# Antibody edits against a HicA family toxin

The target is a HicA family toxin from a gammaproteobacterial type II toxin-antitoxin system. Its site spans a loop, neighbouring strands and a helical face bearing lysines and hydrophobic side chains.

Target sequence: MSQHNKYLTKMRSNPHNWRIEQIESIAHQYQVTVRKTSGSHVIFSHPNLIELLSIPAHRPIKPIYVKKFVKLIELLQSIKNEHS

Starting antibody Fv: VH: EVQLVESGGVVVQPGGSLRLSCAASGFTFSEYYMSWVRQAPGKGLEWVSLIQDIEDNKYYADSVKGRFTISRDNSKNSLYLQMSSLRAEDTALYYCASLYNYLDLTPSEVMDVWGKGTTVTVSS VL: DIQMTQSPSSLSASVGDRVTITCQASQVIVKLLNWYQQKPGKAPKLLIYDATKLHTGVPSRFSGSGSGTDFTFTISSLQPEDIATYYCQQYLASPLTFGPGTKVDIK

Numbering is sequential along each chain. Antibody residues carry VH or VL, and all others belong to the target. Nothing here is measured: the structures are predicted, and each outcome comes from comparing computed interfaces. Every design is built on and compared with the incumbent, the best so far, and edits carry forward only where stated.

## The heavy-chain loops

Problem. How does VH Y102E, in CDR-H3, fare?

Solution. It ranks lower. The tyrosine packs against E51, K71 and L75, and its backbone hydrogen-bonds to E51 and K71. Glutamate trades all this for a salt bridge with K68, apparently poor compensation for the ring.

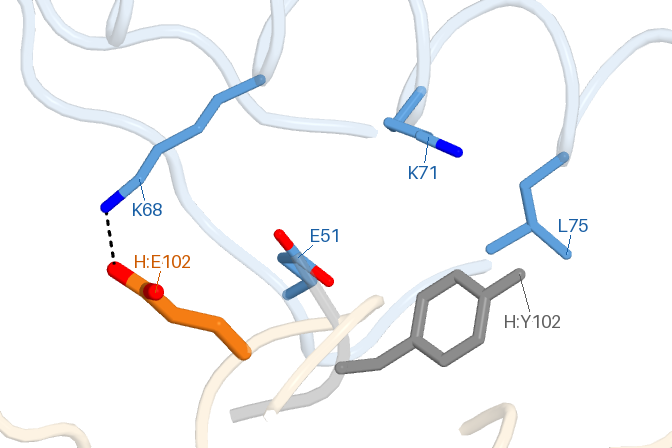
VH Y102E near E51, K68, K71 and L75, with the old side chain gray, the new one orange and target residues blue. Each close-up shows one of several predicted models, with close polar atoms joined by dashes; the text counts only contacts that most of the models share.

Problem. What does VH Q52D do in CDR-H2?

Solution. The ranking hardly moves. Glutamine hydrogen-bonds to the I50 backbone and rests on L52, while the shorter aspartate only grazes L52. Gains elsewhere, including a salt bridge from VH D56 to R35, may offset the loss.

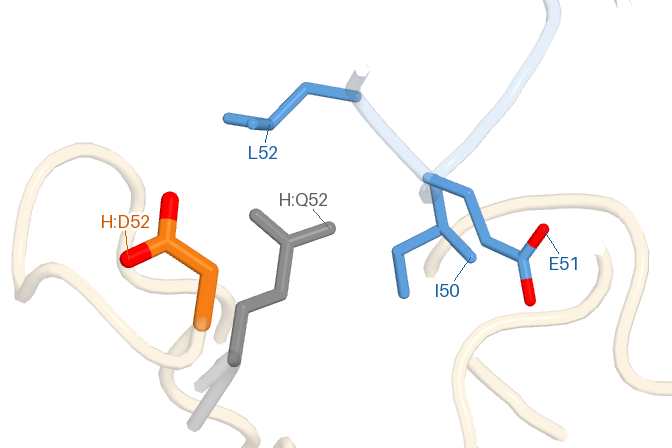
VH Q52D near I50, E51 and L52.

Problem. Does VH I54N, in the same loop, matter?

Solution. It ranks about level. Isoleucine lies against S54 and asparagine makes no lasting contact, so that packing seems dispensable.

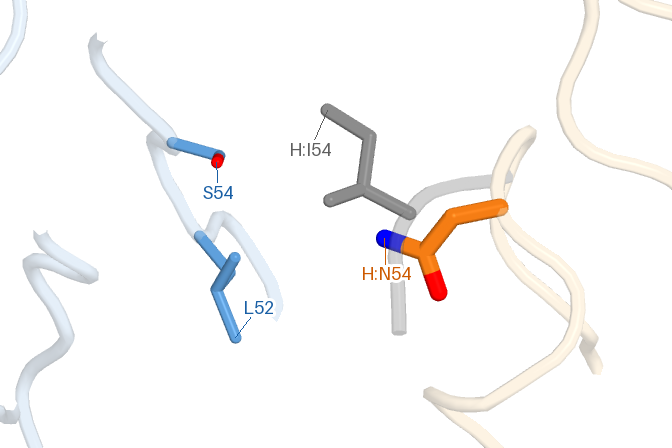
VH I54N near L52 and S54.

Problem. What follows from VH N101S in CDR-H3?

Solution. This design ranks higher and becomes the incumbent. Asparagine only brushes E51, whereas serine hydrogen-bonds to it. The small hydroxyl probably fits better beside the carboxylate.

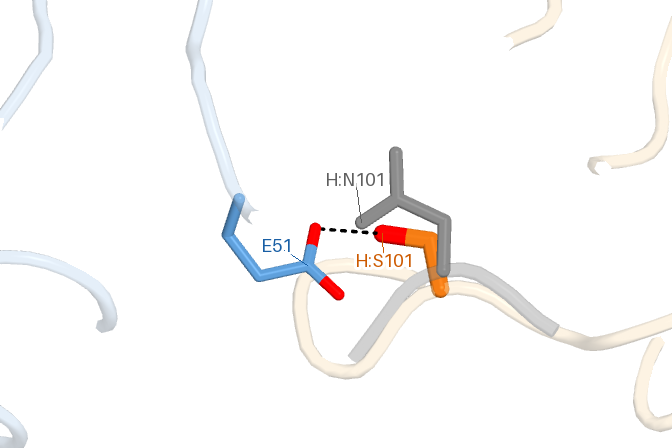
VH N101S near E51.

Problem. How does VH I54V compare?

Solution. It ranks much the same. A faint contact with S54 disappears, as does the salt bridge from VH E55 to R35, with little apparent cost.

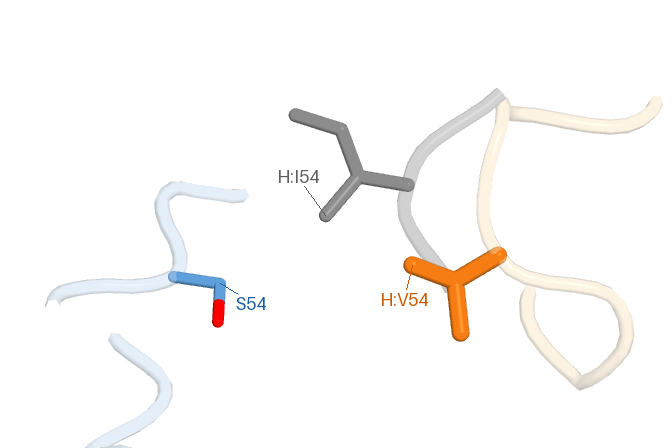
VH I54V near S54.

Problem. What happens with VH Y33N in CDR-H1?

Solution. It ranks lower. Asparagine keeps the hydrogen bond to E51 but loses the ring's packing against it, suggesting that bulk matters too. Other contacts also shift, with VH L103 leaving K71.

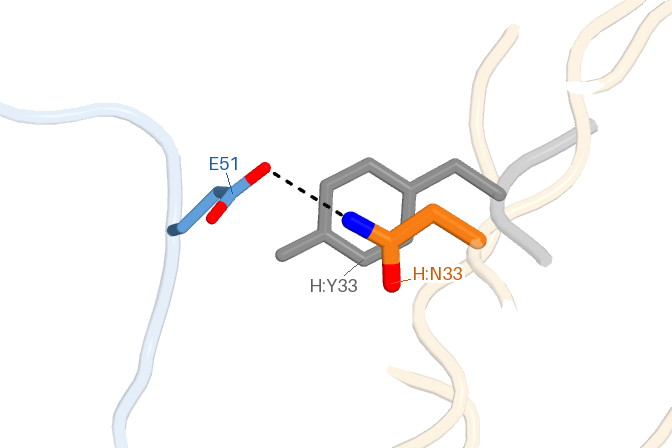
VH Y33N near E51.

## Around the target's loop

Problem. Where does VL Y91R, in CDR-L3, place?

Solution. It ranks higher and is carried forward. Tyrosine scarcely reaches I50, but the long, positive arginine forms a salt bridge with E51. That pairing plausibly drives the gain, though neighbours rearrange and VL L92 loses its backbone hydrogen bond with I50.

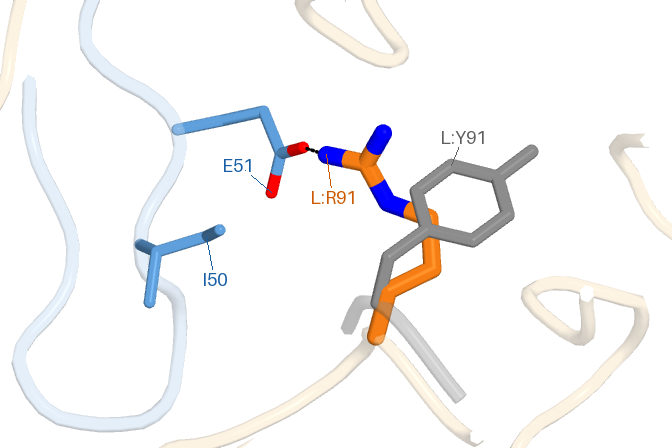
VL Y91R near I50 and E51.

Problem. What comes of VH Q52L + VH D53N + VL H55K, in CDR-H2 and CDR-L2?

Solution. The combination ranks higher, and all three edits enter the incumbent. Leucine gives up glutamine's hydrogen bond to the I50 backbone but still packs on L52, a natural hydrophobic partner. VH L50 now meets I50, and VH E55 meets I43. The other edited positions make no steady target contact before or after, yet no single edit can be credited.

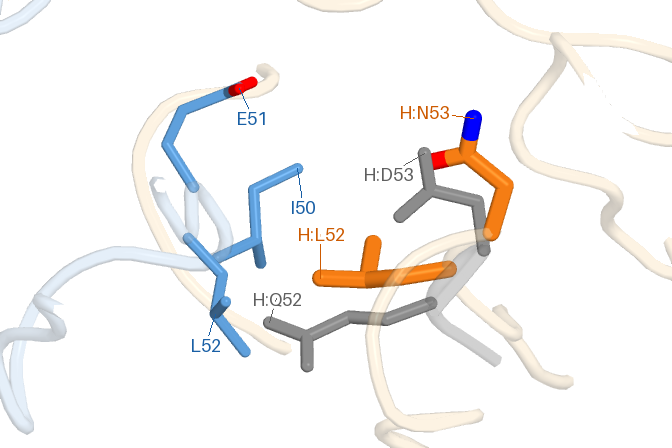
VH Q52L + VH D53N near I50, E51 and L52.

Problem. How does VH S101I perform?

Solution. It ranks far lower. Isoleucine cannot replace serine's hydrogen bond to E51. VH Y33 also loses its bond to E51, and VH Y102 lets go of K71. A bulky nonpolar group seems to disrupt this polar cluster.

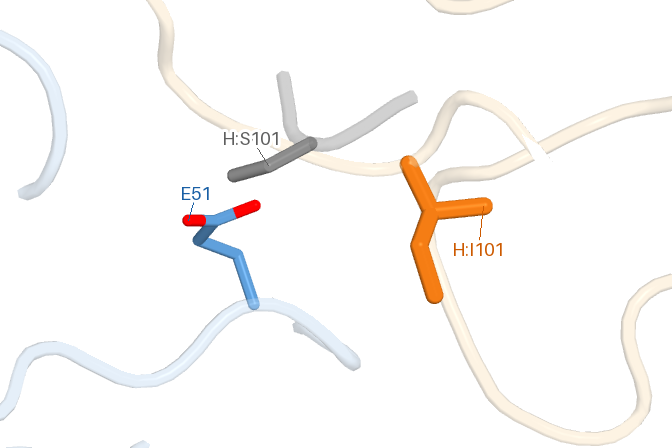
VH S101I near E51.

## The helical face and the loop's flanks

Problem. What is the effect of VH L52R + VH L105I + VL K31N, in CDR-H2, CDR-H3 and CDR-L1?

Solution. Together they rank lower. Arginine stays on L52 and bonds to the I50 backbone, while VH Y59 loses its own bond there and VH N57 leaves L52. Isoleucine shifts the packing from K67 and K68 to I64 and K67. VL position 31 remains out of contact. Arginine may crowd its neighbours, but the cause is not isolated.

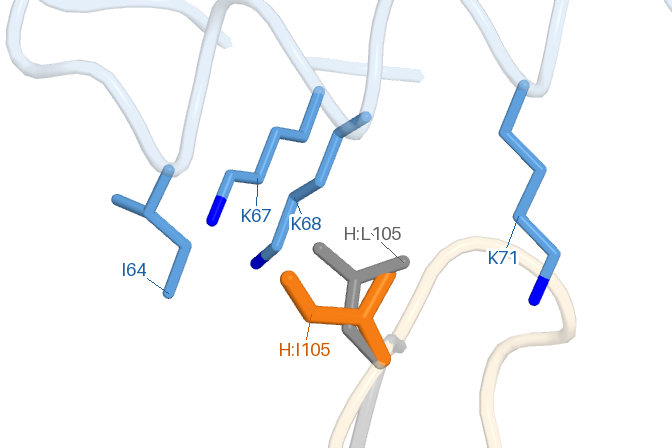
VH L105I near I64, K67, K68 and K71.

Problem. How about VH I54V + VH L105V + VL R91K?

Solution. The design ranks about even. VH V54 keeps L52 and adds S54, and VH V105 adds I64 to K67 and K68. Lysine loses arginine's salt bridge with E51. Either the added contacts compensate or that bridge matters less than it seemed.

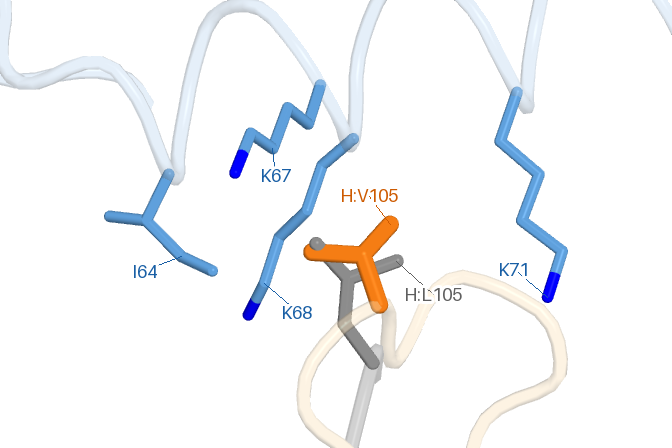
VH L105V near I64, K67, K68 and K71.

Problem. Does VH Y59F, in CDR-H2, make a difference?

Solution. Its rank is essentially unchanged. Removing the hydroxyl removes a hydrogen bond to the I50 backbone, but the ring still packs on I50, which appears sufficient.

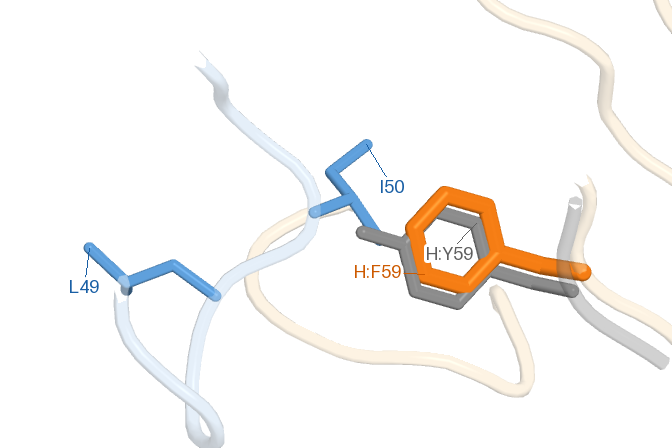
VH Y59F near L49 and I50.

Problem. Where does VH Y59H + VH Y102R + VL S94E land?

Solution. It ranks lower. Histidine keeps the I50 packing without the hydrogen bond, and glutamate in CDR-L3, like serine, only skims I50. Arginine retains E51 and L75 but loses K71, while VH Y33 and VH S101 stop bonding to E51. These losses may explain the drop, though the edits' shares are unknown.

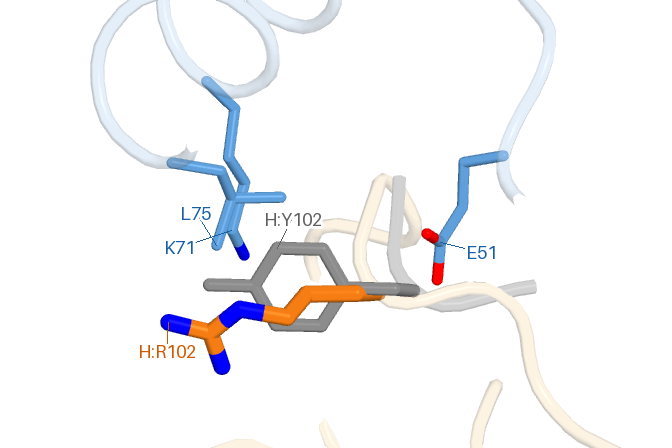
VH Y102R near E51, K71 and L75.

Problem. What results from VH T28D + VH Y100H + VH L105V, in CDR-H1 and CDR-H3?

Solution. It ranks alongside the incumbent. VH positions 28 and 100 have no steady target contact either way, and valine covers K67 and K68 as leucine does. The bond from VH Y59 to I50 again goes without evident cost.

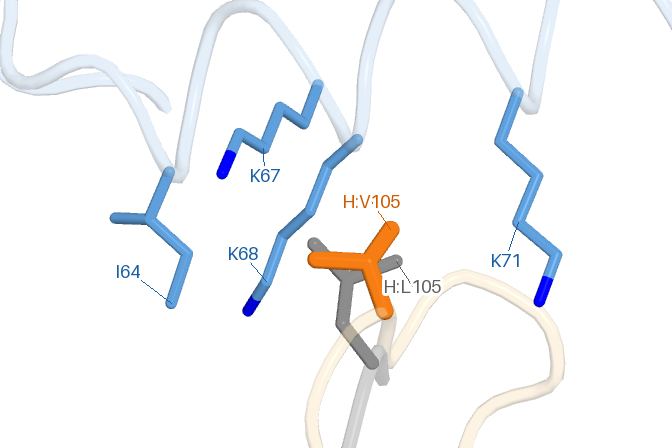
VH L105V near I64, K67, K68 and K71.

Problem. What does VH Y102R do alone?

Solution. It ranks far lower. Arginine holds E51 but loses K71 and L75, and the bonds from VH Y33 and VH S101 to E51 vanish. Since glutamate also fares poorly here, the likely need is the ring's broad packing surface, which neither charged side chain supplies.

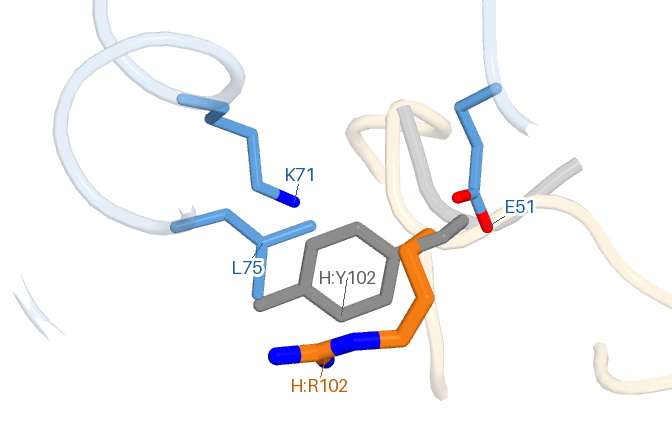
VH Y102R near E51, K71 and L75.

Problem. How does VH I54V alone compare with the present incumbent?

Solution. The two rank about equally. Valine packs on L52 just as isoleucine does, so the extra carbon seems unimportant.

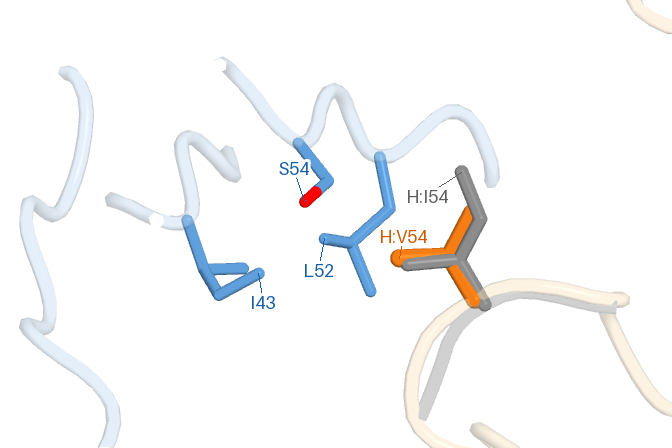
VH I54V near I43, L52 and S54.

## What the target wants

The best design carries VH Q52L + VH D53N + VH N101S + VL H55K + VL Y91R. It ranks far higher than the start, and its interface is confidently predicted.

Final sequence: VH: EVQLVESGGVVVQPGGSLRLSCAASGFTFSEYYMSWVRQAPGKGLEWVSLILNIEDNKYYADSVKGRFTISRDNSKNSLYLQMSSLRAEDTALYYCASLYSYLDLTPSEVMDVWGKGTTVTVSS VL: DIQMTQSPSSLSASVGDRVTITCQASQVIVKLLNWYQQKPGKAPKLLIYDATKLKTGVPSRFSGSGSGTDFTFTISSLQPEDIATYYCQQRLASPLTFGPGTKVDIK

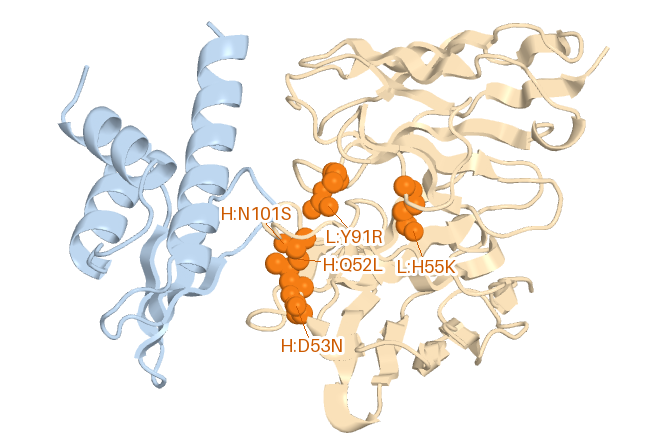
The whole final complex, with the target pale blue, the binder pale orange and side chains that differ from the start as orange spheres.

The predictions favor surrounding E51 with a small hydroxyl at VH 101, tyrosine at VH 33 and a positive side chain at VL 91, where arginine makes the salt bridge. They also favor tyrosine at VH 102, spanning E51, K71 and L75.

Hydrophobic packing completes the modelled interface. VH L52 meets L52, and a ring at VH 59 covers I50, with its hydroxyl optional. VH L103 lies against K71 and L72, while VL V30, VL L32 and VL L92 gather around L75, though these four are never edited. VH 54 tolerates smaller or polar side chains, and VH 105 accepts valine in the combinations tried.

The predictions argue against glutamate or arginine at VH 102, nonpolar bulk at VH 101 and trading the VH 33 ring for a small amide.